The binder covers a mostly helical surface of a glycine-rich domain-containing protein-like target from Candidatus Synechococcus spongiarum. Exposed leucines and a serine lie near the target's N-terminus, with acidic side chains and a pair of arginines around them. The binder, a 72-residue minibinder, meets this surface with two helices and an N-terminal loop.

Target: MAERRLWILSELDLEPIIVKAMDTEEGHGWALDFACRVSREYRRFLILCLENPDDPVVPSSLVDDFWHLHILDTQKYAEDCDRCFGEMLHHFPYFGMRGDDDAANLRKAWLKTLSLYQSTFGEAAPAKLWPHSNRCPNCGRRCNSVHGQGSESLFDERRPGLVDLQLDPVGTDIALVTAK

Starting binder: NNEPSEETVQKTLKRIFKRVYNRYVKHQGEISREHMKALFKKKYQDFIFIYKFEDKDLNAKLDKLYDEAKAQ

All structures here are models, and each effect on binding is a computed judgment of the interface, not a measurement. Every replacement is made in the binder, on the best design so far, called the parent.

## Trial 1: position 47

Q: What does F47->V do in the second helix?

A: Predicted binding is weaker. F47 rests against the target's L6 and L9, whereas valine touches L9 and S10. The binder's P4 settles against L6, but that apparently cannot make up for the ring's reach across both leucines.

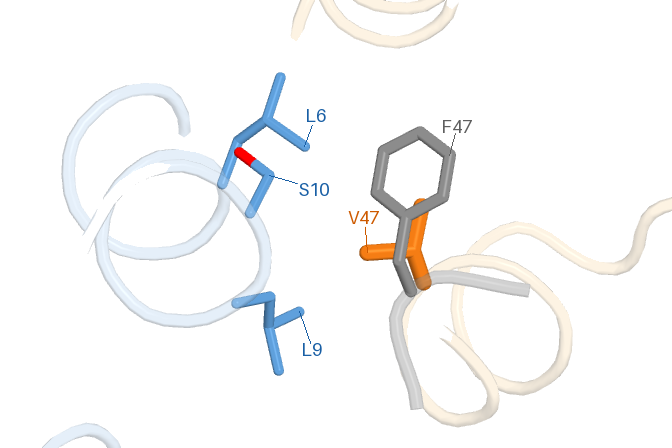
F47->V beside target L6, L9 and S10, with the old side chain gray, the new one orange and target residues blue. In every panel, a dashed line is a polar contact in that particular model; some don't hold up in repeat predictions, and the text doesn't count them.

## Trial 2: position 4

Q: How does P4->V fare in the N-terminal loop?

A: The modelled interaction gets stronger. Proline only grazes the target's A2 and L6, while valine sits against A2, E3 and L6. Its branched, nonpolar side chain probably covers this end of the target helix better. This design becomes the parent.

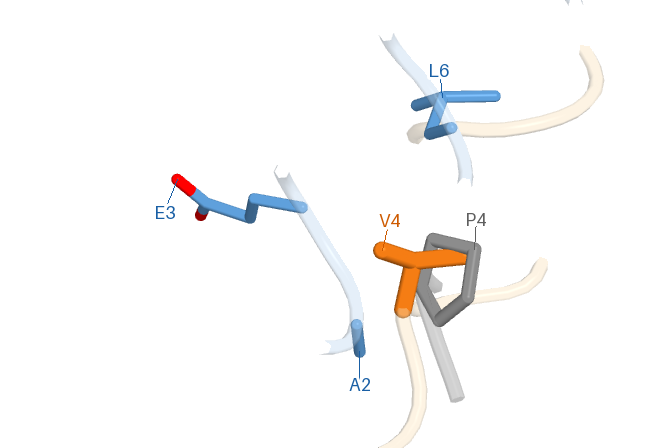
P4->V with target A2, E3 and L6.

## Trial 3: positions 4 and 15

Q: What follows from V4->Y/R15->H?

A: Predicted binding is much weaker. Tyrosine touches the same target residues as valine, and histidine reduces the salt bridge with target E11 to a hydrogen bond. Lost charge pairing or an awkwardly large ring could be responsible; the trial cannot separate them.

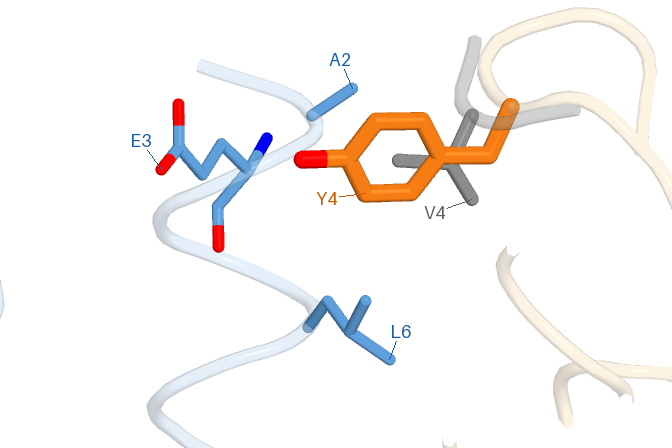
V4->Y with target A2, E3 and L6.

## Trial 4: positions 15 and 47

Q: And R15->Y/F47->Q, one in each helix?

A: This is expected to be a far weaker binder. In the parent, R15 pairs with target E11 and F47 lies on target L6. The variant has no reliable placement, so its contacts are unknown. Removing a charge and putting an amide beside leucine are both plausible costs.

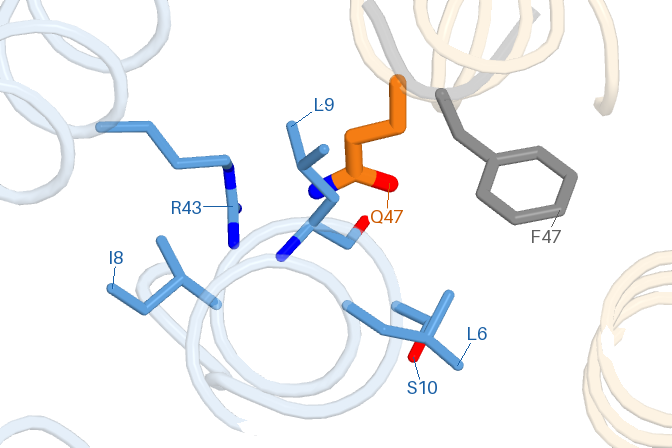
F47->Q laid onto the earlier design's pose, with target L6, I8, L9, S10 and R43.

## Trial 5: positions 47 and 49

Q: Where does F47->L/F49->H lead?

A: The pair is computed to be unfavorable. Leucine touches target L9 instead of L6. F49 lay against target E123, while histidine only brushes E123 and R44. The binder's R19 also loses its hydrogen bond to the target's S10 backbone. Losing L6 echoes trial 1, though either replacement may contribute.

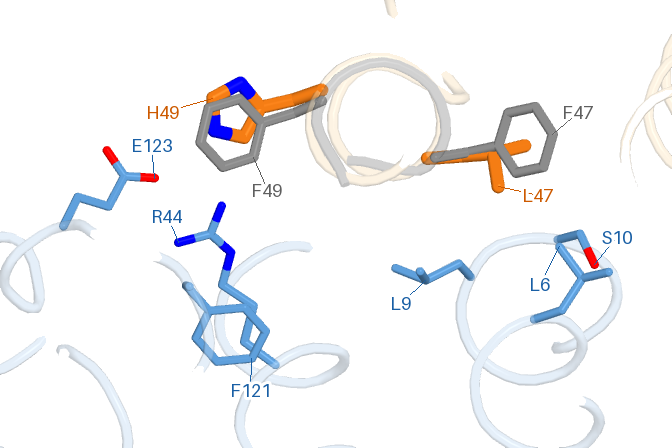
F47->L/F49->H with target L6, L9, S10, R44, F121 and E123.

## Trial 6: position 19

Q: What happens with R19->L in the first helix?

A: The modelled interaction gets weaker. Arginine both donates a hydrogen bond to the target's S10 backbone and forms a salt bridge with E11. Leucine can do neither and finds no lasting contact, which likely explains the loss.

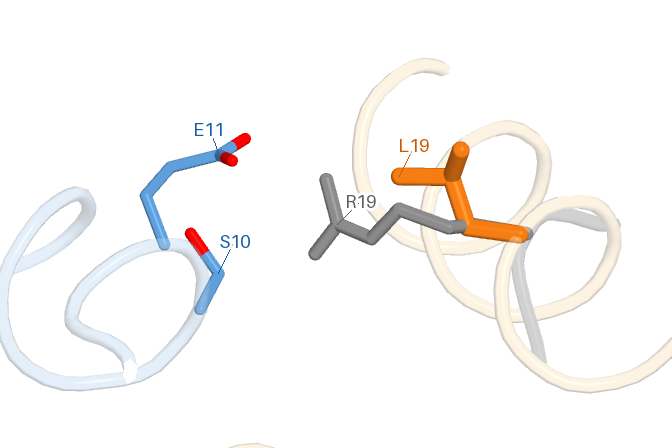
R19->L with target S10 and E11.

## Trial 7: positions 42 and 49

Q: What comes of K42->F/F49->K?

A: Predicted binding is stronger. Position 42 trades a salt bridge with target D33 for nonpolar contact with C36. Position 49 goes from leaning on target E123 to pairing with its charge, although the lysine also approaches the positive R40 and R44. Either new contact could supply the gain. Both replacements join V4 in the parent.

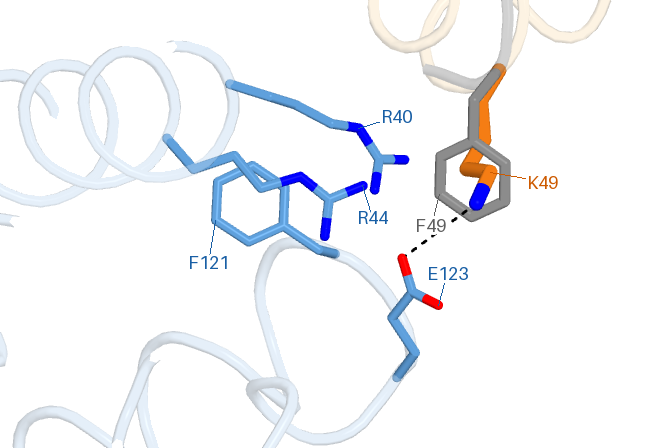
F49->K with target R40, R44, F121 and E123.

## Trial 8: position 47

Q: What is the effect of F47->G?

A: It is computed to be strongly unfavorable, and the model cannot place the binder with confidence. Glycine has no side chain to cover the target's L6 and L9, and it tends to destabilize helices. Both effects may matter.

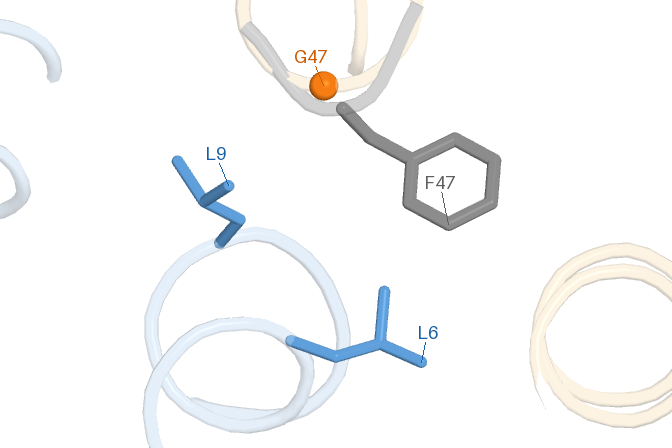
F47->G with target L6 and L9.

## Trial 9: position 9

Q: How does the first helix take V9->I?

A: Predicted binding is essentially unchanged. Neither side chain keeps contact with the target, so the extra carbon presumably has little to act on. The parent retains valine.

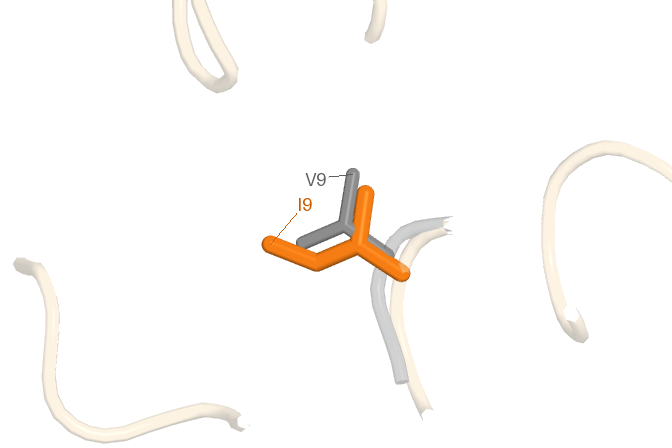
V9->I, with no target residue close enough to be drawn.

## Trial 10: position 49

Q: What about K49->R?

A: The modelled interaction stays about the same. Arginine keeps the salt bridge to target E123, adds a hydrogen bond to the F121 backbone, and remains near R44 but not R40. The shared positive charge seems to count for more than these details. Lysine stays.

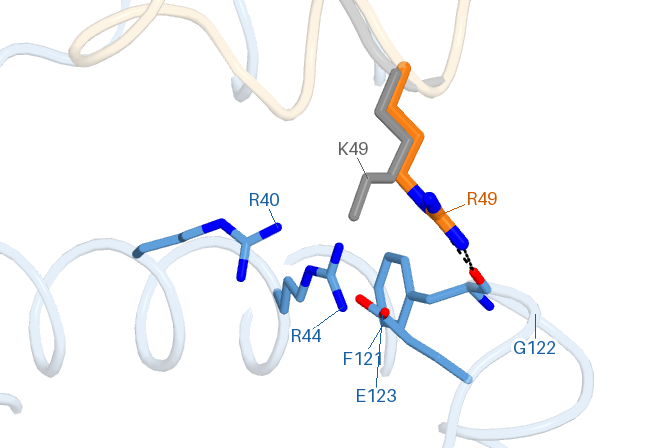
K49->R with target R40, R44, F121, G122 and E123.

## Trial 11: position 44

Q: What does Y44->Q bring to the second helix?

A: Predicted binding is far weaker. Like tyrosine, glutamine lies against target S10, and it adds a hydrogen bond to that backbone. Meanwhile the binder's R19 shifts its backbone bond from S10 to E11, and its D46 loses the salt bridge to R40. The binder's R23 gains target D13, and its F47 gains S10. The ring may hold the interface in register, but the contacts alone do not explain so large a drop.

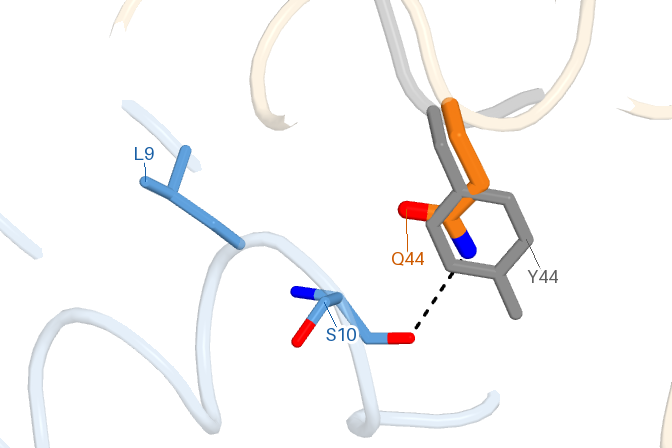
Y44->Q with target L9 and S10.

## Trial 12: position 46

Q: How does D46->Y turn out?

A: This is expected to be a weaker binder. Aspartate forms salt bridges with the target's R40 and R44. Tyrosine touches both and hydrogen-bonds to E41, but offers no negative charge, which is the likely cost. Elsewhere, new polar contacts form, while the binder loses R19's salt bridge to E11, Q45's hydrogen bond to R40 and Y51's contact with L9.

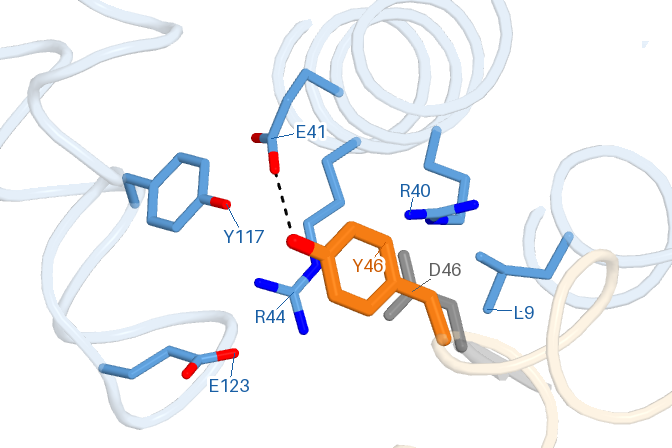
D46->Y with target L9, R40, E41, R44, Y117 and E123.

## Trial 13: positions 47 and 51

Q: What results from F47->I/Y51->L?

A: The modelled interaction gets much weaker. Both original rings cover the target's L6 and L9. Isoleucine touches L9 and S10, and leucine makes no stable contact. The binder's I50 also leaves L9, and its R19 and R23 lose bonds to S10 and E15. Thinner coverage of the leucines is a likely cause, though neither replacement is isolated.

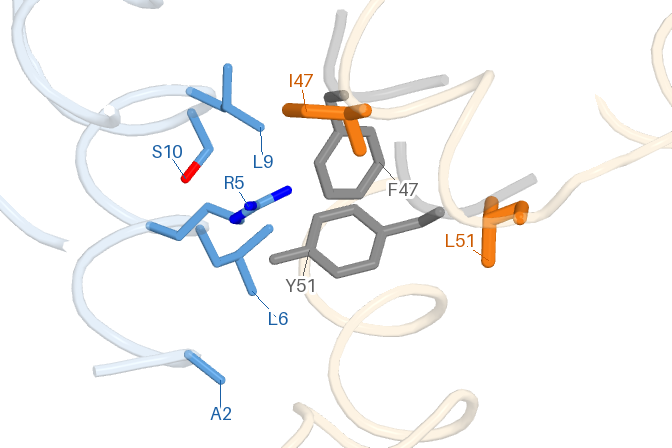
F47->I/Y51->L with target A2, R5, L6, L9 and S10.

## Trial 14: position 23

Q: Where does R23->Y leave the design?

A: It is computed to be roughly neutral. The salt bridge to target E15 disappears, and tyrosine makes no lasting contact. That bridge seems dispensable, perhaps because the binder's K43 can also pair with E15. The parent keeps arginine.

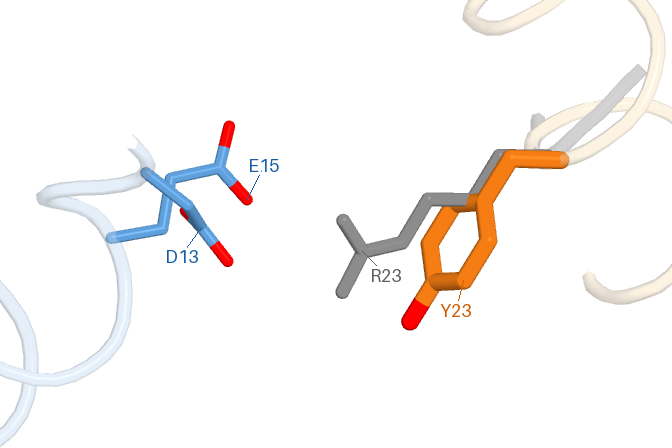
R23->Y with target D13 and E15.

## Trial 15: positions 3 and 12

Q: What do we get from E3->I/T12->Y?

A: Predicted binding is much weaker. Position 3 only skims target A2 either way. T12 touches target L6, while tyrosine also reaches W7 and E11 and hydrogen-bonds to the target's E3. The binder's F47 and Y51 gain contacts, but its R19, R23 and Q45 lose polar bonds to S10, E15 and R40. The bulky ring may shift the binder, though the loop replacement cannot be excluded.

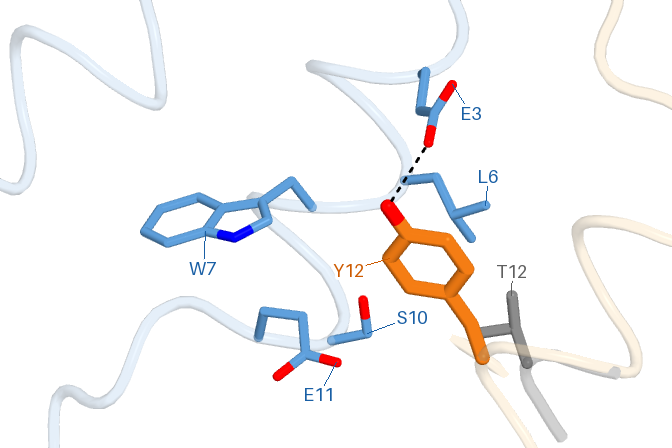
T12->Y with target E3, L6, W7, S10 and E11.

## Trial 16: position 19

Q: What does R19->V do?

A: The replacement is computed to be unfavorable. Valine loses the bonds to the target's S10 backbone and E11 and gains nothing. Together with the leucine result, this suggests the position needs a long side chain able to make polar bonds.

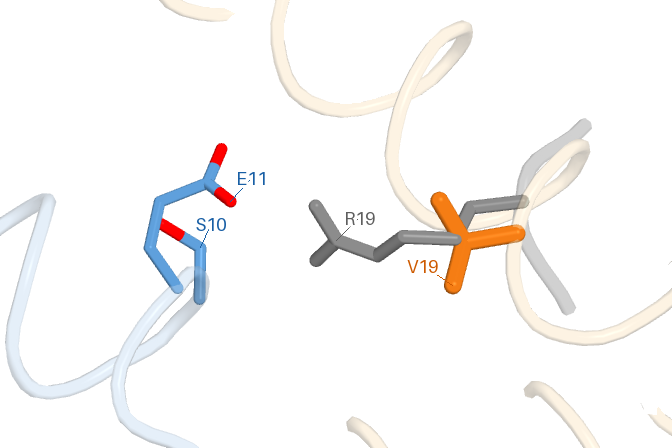
R19->V with target S10 and E11.

## The resulting design

The best design carries P4->V/K42->F/F49->K. It is expected to be a stronger binder than the start, and its interface is modelled with confidence.

Final binder: NNEVSEETVQKTLKRIFKRVYNRYVKHQGEISREHMKALFKFKYQDFIKIYKFEDKDLNAKLDKLYDEAKAQ

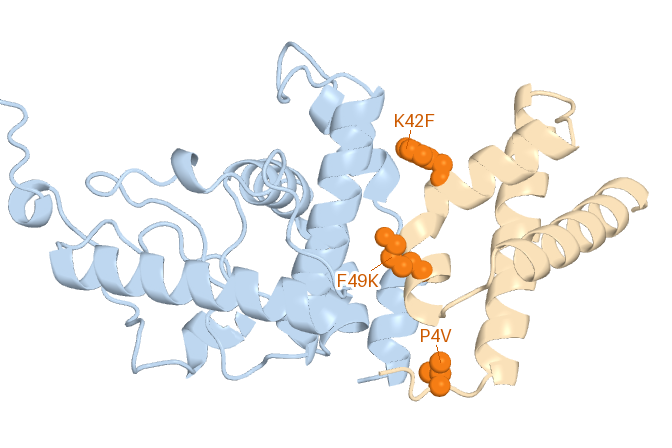
The final complex, with the target pale blue, the binder pale orange and side chains that differ from the start as orange spheres.

## What this target wants

The predictions favor broad nonpolar coverage of the target's L6 and L9. The binder supplies it with aromatic F47 and Y51, supported by V4 and T12 on L6 and by I50 on L9 and F121. Beside these, they favor an aromatic ring at binder position 44, against target S10.

Around that patch, they favor complementary charges: binder R19 for the target's S10 backbone and E11, and binder D46 for R40 and R44. Binder R15 also pairs with E11, though it is never tested alone. Phenylalanine at binder position 42, on target C36, is favored in combination with lysine or arginine at 49, facing E123. Binder positions 9 and 23 tolerate the replacements tried.

The predictions argue against shrinking the rings at 44 and 47, making 19 nonpolar, or removing the charge at 46. Tyrosine at 4 or 12 is suspect, with evidence only from paired replacements. Extra contacts are no guarantee of stronger predicted binding, especially when existing ones are displaced.